Student: The target is a bacterial DUF4258 domain-containing protein, with this sequence: MIKAIVLTRHAIVKMEERKIRFAWVEDAIRNPLWTEPEPRDTTAERRFARIGDHGGRMLRVVCVETDDTIRVITATFDRGARNPK

The starting design is a 92-residue minibinder: MSEEEIDKIVKEQIKIVKKKAAKHEAEGKPKLSLPDALKYSIAMRNLEKEGALPKVVMLLYFAQLAGLKIDEVVSLPLPKKVKELIEKAVSQ

How does it sit on the target?

Tutor: Every structure and binding effect here is inferred by computation, not measured. On the binder's second helix, Leu34 touches target Ala4, Leu38 touches Ile2 and Ala4, and Ser41 and Met44 meet Phe22. Binder Arg45 forms a salt bridge with target Glu26, while Glu48 hydrogen-bonds to the backbone of Phe22 and Ala23.

On the third helix, Tyr61 lies among target Leu7, Ile12, Met15 and Phe22. Binder Met58, Phe62 and Leu65 meet target Glu16, Ile12 and Arg9 respectively, and Gln64 hydrogen-bonds to the backbone of target Ile5.

Student: What does Leu38Phe do in the second helix?

Tutor: Predicted affinity is higher. The phenylalanine keeps target Ile2 and Ala4 and also reaches Lys3, so its flat ring may cover this stretch better. Binder Leu34 shifts from target Ala4 to Asp68, and Gln64 moves its backbone hydrogen bond from target Ile5 to Leu7. This variant becomes the working design.

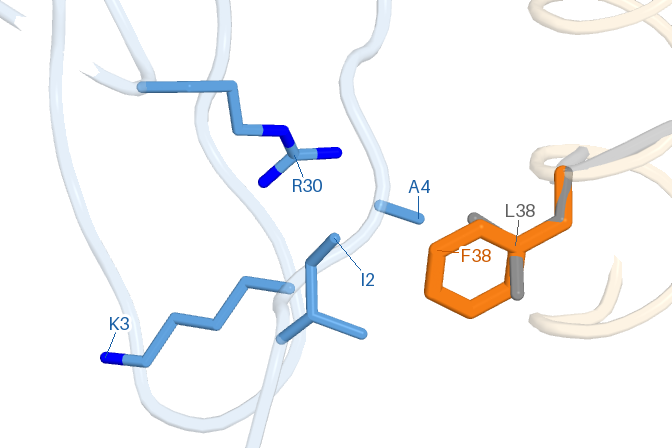
Leu38Phe, with the old side chain in gray, the new one in orange, and target Ile2, Lys3, Ala4 and Arg30 in blue. The close-ups each come from a single predicted structure, whose polar contacts are dashed; a bond that most other predictions lack is treated as absent in the text.

Student: And Glu25Tyr, in the first helix?

Tutor: That is predicted to be very harmful. Glu25 lies against target Arg9 and forms a salt bridge with it, whereas tyrosine finds no lasting contact. Losing the charge pair is the likely cost, so Glu25 stays.

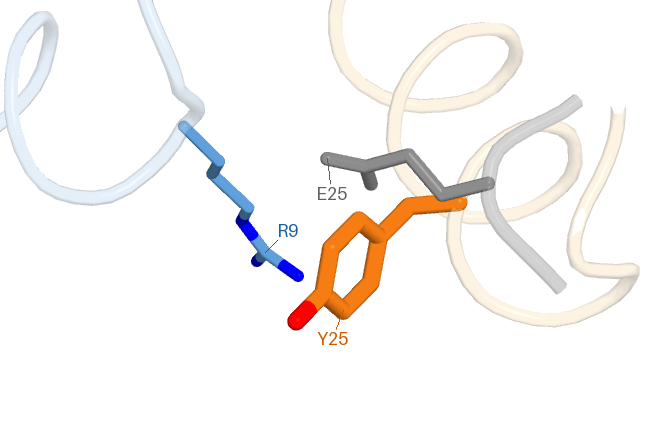
Glu25Tyr, shown with target Arg9.

Student: What about Phe38Trp?

Tutor: Predicted affinity is far lower. Phenylalanine rests against target Ile2, Lys3 and Ala4, but with tryptophan the binder cannot be placed reliably, leaving no new contacts to interpret. Perhaps the site has room for a single ring but not a fused pair. Phe38 is kept.

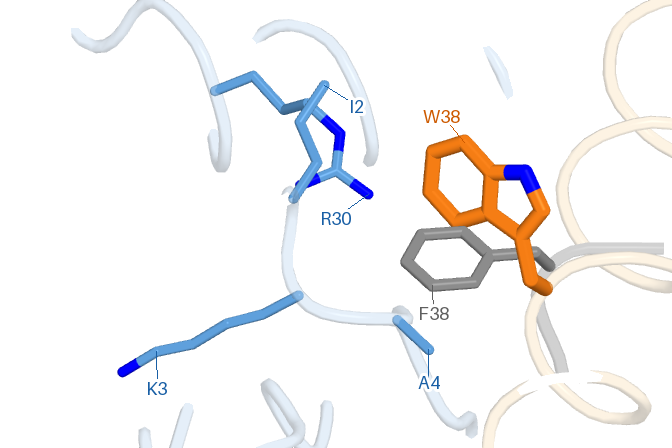
Phe38Trp beside target Ile2, Lys3, Ala4 and Arg30.

Student: How does Glu48Ile fare, further along that helix?

Tutor: It is predicted to be strongly harmful and is dropped. Glu48 touches target Arg21 and Phe22 and hydrogen-bonds to the backbone of Phe22 and Ala23. An isoleucine side chain cannot make those bonds, which may be why this variant has no dependable binding arrangement.

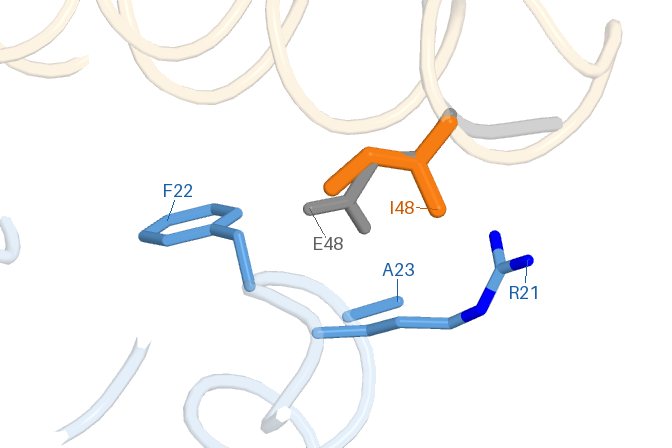
Glu48Ile laid onto the earlier design's pose, with target Arg21, Phe22 and Ala23.

Student: What happens with Leu34Gln, also in the second helix?

Tutor: Predicted affinity is about the same. Glutamine keeps the contact with target Asp68 and adds hydrogen bonds to the backbone of Ala4 and Asp68, but binder Gln64 loses its hold on target Leu7. The gains and losses may cancel, and the working design keeps leucine.

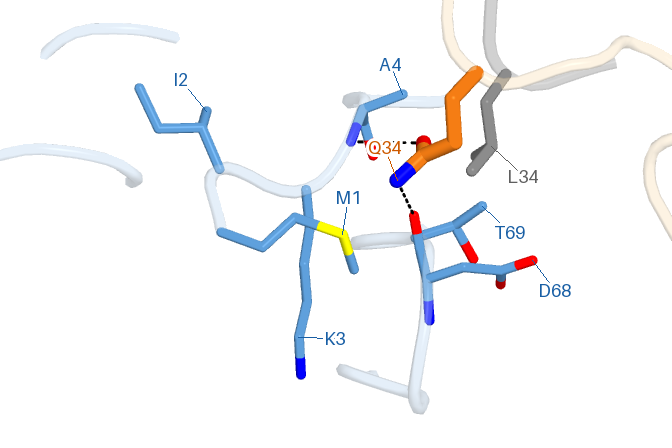
Leu34Gln with target residues including Ala4, Asp68 and Thr69.

Student: And Met44Ile, in the same helix?

Tutor: This variant has much lower predicted affinity, so Met44 stays. Either side chain touches target Phe22, but with isoleucine, binder Tyr61 loses target Met15 and Gln64 loses its hydrogen bond to target Leu7. Isoleucine branches close to the backbone and is less flexible than methionine, so it may nudge the neighboring contacts out of place.

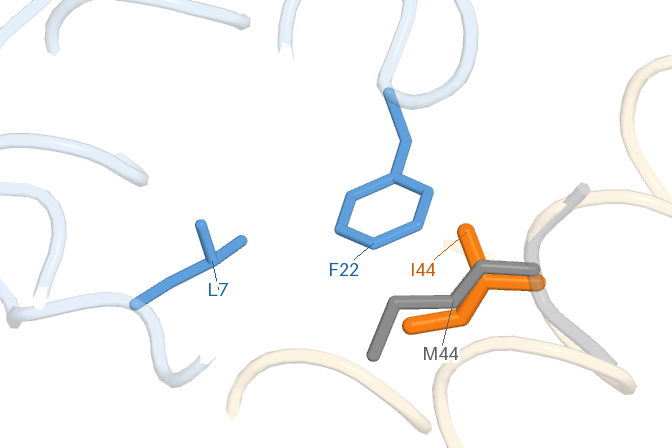
Met44Ile beside target Leu7 and Phe22.

Student: In the third helix, what does Phe62Ile do?

Tutor: The substitution is predicted to be very harmful. Isoleucine still meets target Ile12, which binder Met58 now touches too, while binder Glu25 and Arg45 fit less closely against target Arg9 and Glu26. These shifts do not clearly explain so large a drop, though a broad aromatic face may matter here. The working design is unchanged.

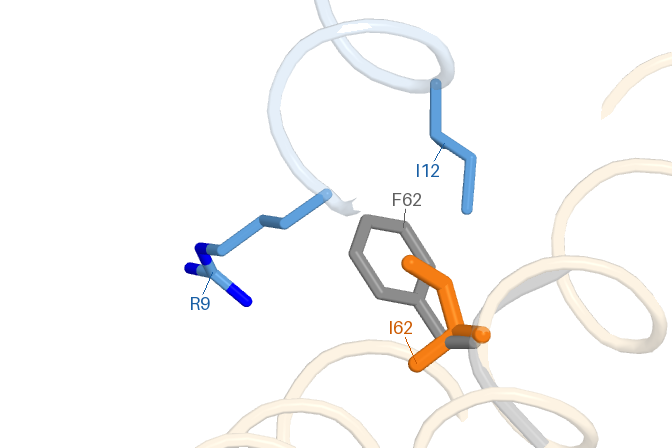
Phe62Ile with target Arg9 and Ile12.

Student: What about Tyr61Asp, next door?

Tutor: Predicted affinity is far lower, and tyrosine stays. Its ring lies among target Leu7, Ile12, Met15 and Phe22, whereas the aspartate variant cannot be positioned with confidence. Aspartate is probably too short to fill that space, and it would bring a charge into hydrophobic surroundings.

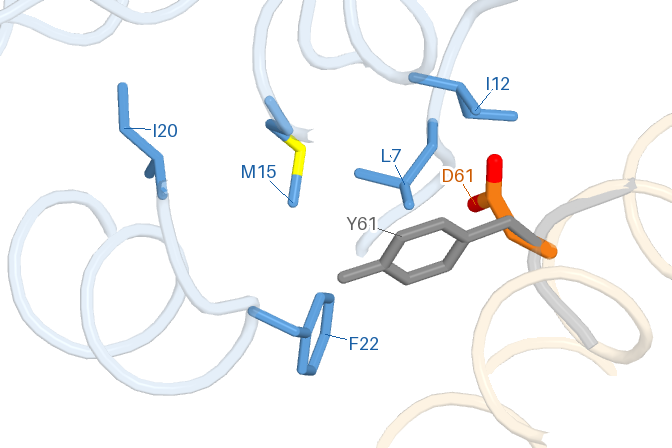
Tyr61Asp laid onto the earlier design's pose, with target Leu7, Ile12, Met15, Ile20 and Phe22.

Student: Back in the second helix, how does Ser41Asn fare?

Tutor: It is predicted to be helpful. Serine touches only target Phe22. Asparagine keeps that contact, reaches Ile5 and hydrogen-bonds to its backbone, while binder Met44 gains target Leu7. The longer amide side chain seems able to span a gap to the target strand that serine cannot. Asn41 joins Phe38 in the working design.

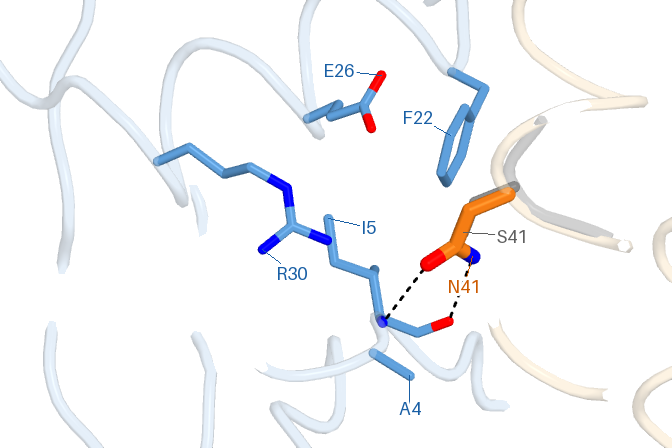
Ser41Asn with target Ala4, Ile5, Phe22, Glu26 and Arg30.

Student: What does Glu48Lys do to that design?

Tutor: It makes predicted affinity much lower and is not kept. No trustworthy placement emerges for the variant. Glutamate can accept hydrogen bonds from the backbone of target Phe22 and Ala23, where a helix begins. Lysine's side chain cannot, and its positive charge may also be unwelcome beside target Arg21.

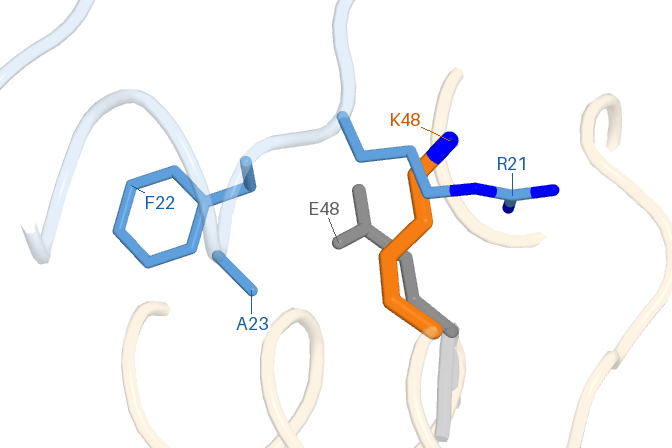
Glu48Lys overlaid on the earlier design's pose, beside target Arg21, Phe22 and Ala23.

Student: And Ala22Glu, in the binder's first helix?

Tutor: That is predicted to be harmless, with no gain. Alanine only grazes target Arg9, and glutamate does the same. An opposite charge nearby does not guarantee a salt bridge, and the working design keeps alanine.

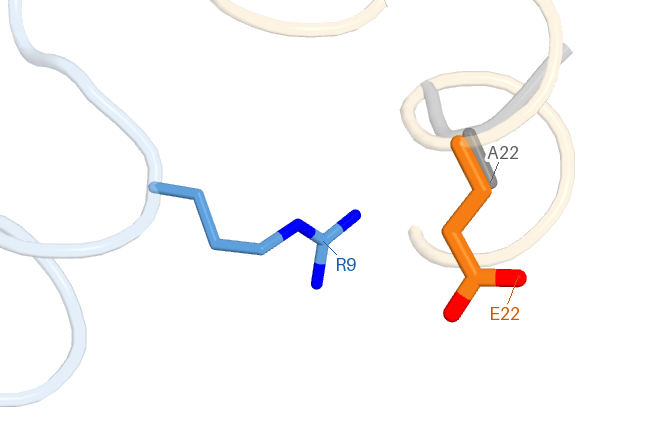
Ala22Glu, shown with target Arg9.

Student: How about Glu48Leu?

Tutor: Predicted affinity is far lower, so Glu48 remains. The binder's position becomes uncertain, as it does with isoleucine and lysine. None of these side chains can accept hydrogen bonds from the backbone of target Phe22 and Ala23, which suggests that those bonds anchor the interface.

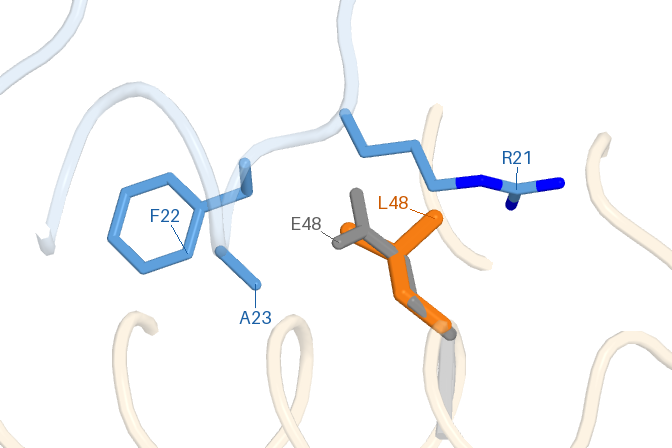
Glu48Leu laid onto the earlier design's pose, near target Arg21, Phe22 and Ala23.

Student: What happens with Phe62Trp?

Tutor: This variant has higher predicted affinity. Phenylalanine touches only target Ile12, while tryptophan spreads across Arg9, Ile12 and Val13. Together with the isoleucine result, that suggests this face of the target helix suits a broad aromatic surface. The working design now carries Phe38, Asn41 and Trp62.

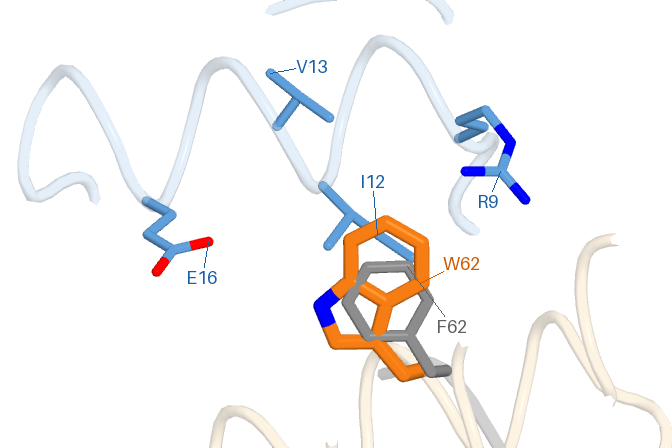
Phe62Trp with target Arg9, Ile12, Val13 and Glu16.

Student: And Tyr61Arg?

Tutor: Predicted affinity is essentially unchanged. Arginine keeps target Leu7, Ile12 and Met15 but loses Phe22. Tyrosine in the working design hydrogen-bonds to the Phe22 backbone, and arginine bonds to that of Ile20 instead. Other contacts shift both ways: binder Asn41 gains a hydrogen bond to target Arg30, for instance, while Met44 loses target Leu7. Arginine's long hydrocarbon stem can probably stand in for the ring as short aspartate cannot. Tyr61 is retained.

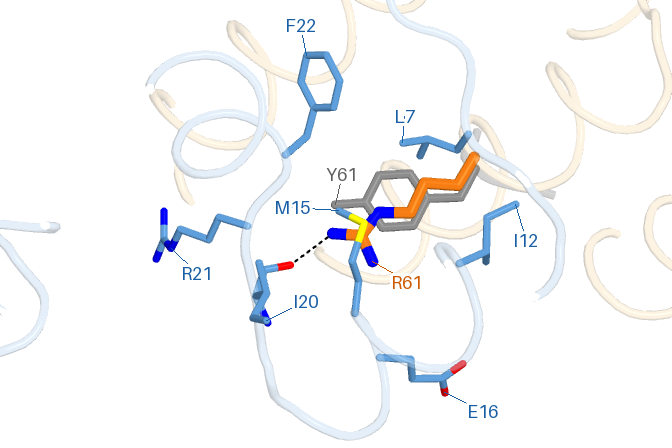
Tyr61Arg among target residues including Leu7, Ile12, Met15, Ile20 and Phe22.

Student: What does Met58Asn do, in the same helix?

Tutor: It is predicted to be neutral. Both side chains rest against target Glu16. Binder Trp62 gains contact and a hydrogen bond with that glutamate, while Leu65 loses target Thr8. The position does not seem to need methionine in particular, but the substitution is not carried forward.

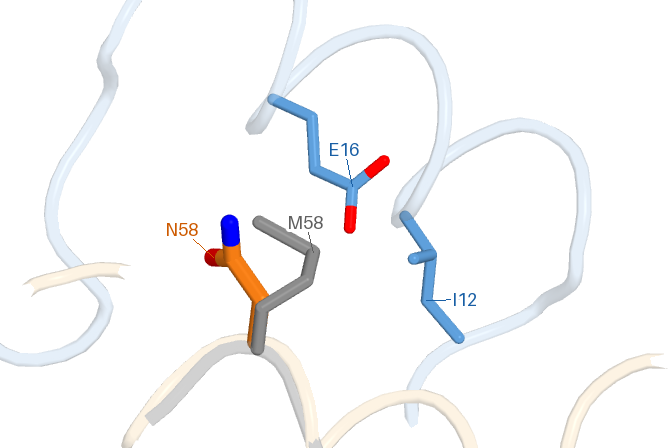
Met58Asn beside target Ile12 and Glu16.

Student: How does Arg45Gly fare, in the second helix?

Tutor: Predicted affinity stays about level. The salt bridge to target Glu26 disappears, and glycine merely brushes Phe22. Meanwhile, a backbone hydrogen bond appears between binder Glu48 and target Arg21, and binder Trp62 bonds to target Glu16. These may compensate, or the salt bridge may contribute little. The working design keeps Arg45.

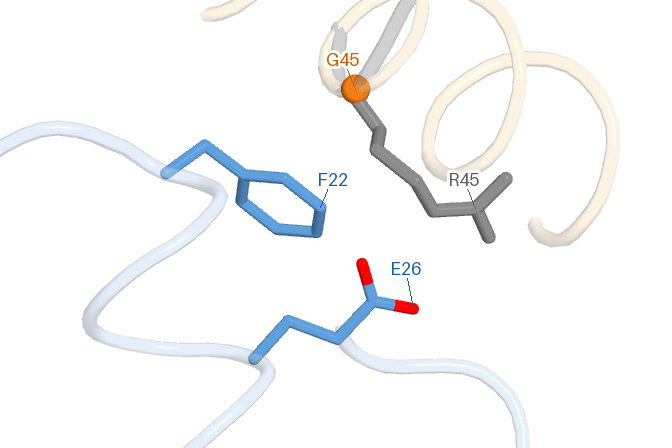
Arg45Gly with target Phe22 and Glu26.

Student: What about Ala21Glu, in the binder's first helix?

Tutor: The substitution is predicted to be harmless but no improvement, and it is not adopted. Alanine hardly reaches target Arg9, whereas glutamate forms a salt bridge with it. However, binder Glu25 no longer lies as closely against that arginine, so the glutamates may be competing for one partner.

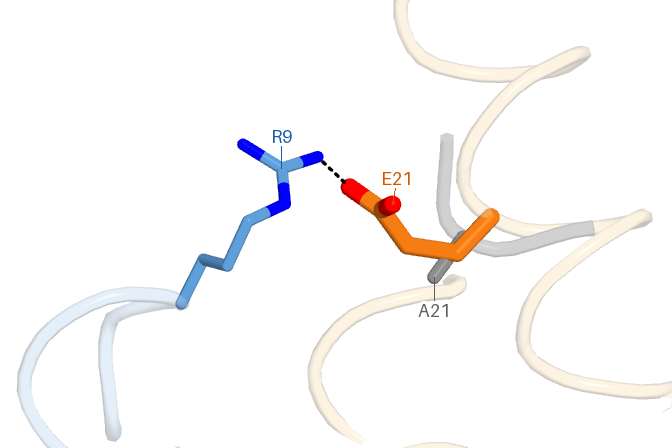
Ala21Glu, shown with target Arg9.

Student: Which design comes out best overall?

Tutor: The one with Leu38Phe, Ser41Asn and Phe62Trp. Its predicted affinity is far higher than the starting design's, and its interface is modelled with confidence. Its sequence is: MSEEEIDKIVKEQIKIVKKKAAKHEAEGKPKLSLPDAFKYNIAMRNLEKEGALPKVVMLLYWAQLAGLKIDEVVSLPLPKKVKELIEKAVSQ

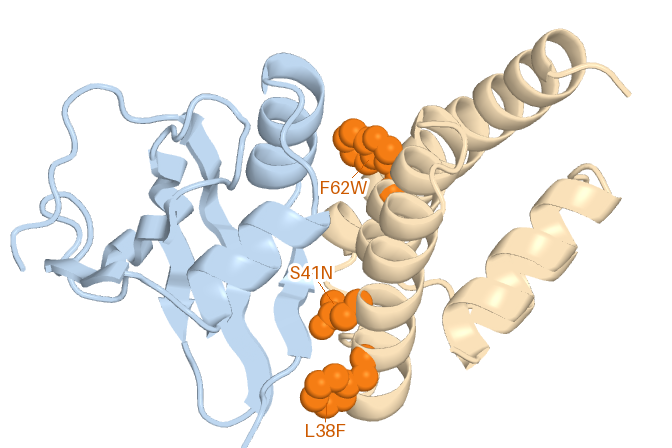
The whole final complex, with the target in pale blue, the binder in pale orange, and the Leu38Phe, Ser41Asn and Phe62Trp side chains as orange spheres.

Student: So what does this target want from a binder?

Tutor: The predictions favor aromatic rings sized to their sites: phenylalanine at binder position 38, over target Ile2 to Ala4, and tryptophan at 62, across target Arg9, Ile12 and Val13. Around the target's hydrophobic Leu7 and Phe22, they favor a flexible methionine at 44 and a long side chain with nonpolar surface at 61, either tyrosine or arginine.

They also favor polar groups that reach the target's backbone, with Asn41 bonding to Ile5 and Glu48 to Phe22 and Ala23, along with binder Glu25 paired to target Arg9. Binder positions 21, 22, 34, 45 and 58 each tolerate the substitution tried, so an extra hydrogen bond or salt bridge need not raise predicted affinity.

The predictions argue against hydrophobic or positive residues at 48, aspartate at 61, isoleucine at 44 or 62, tryptophan at 38, and trading the charge at 25 for tyrosine.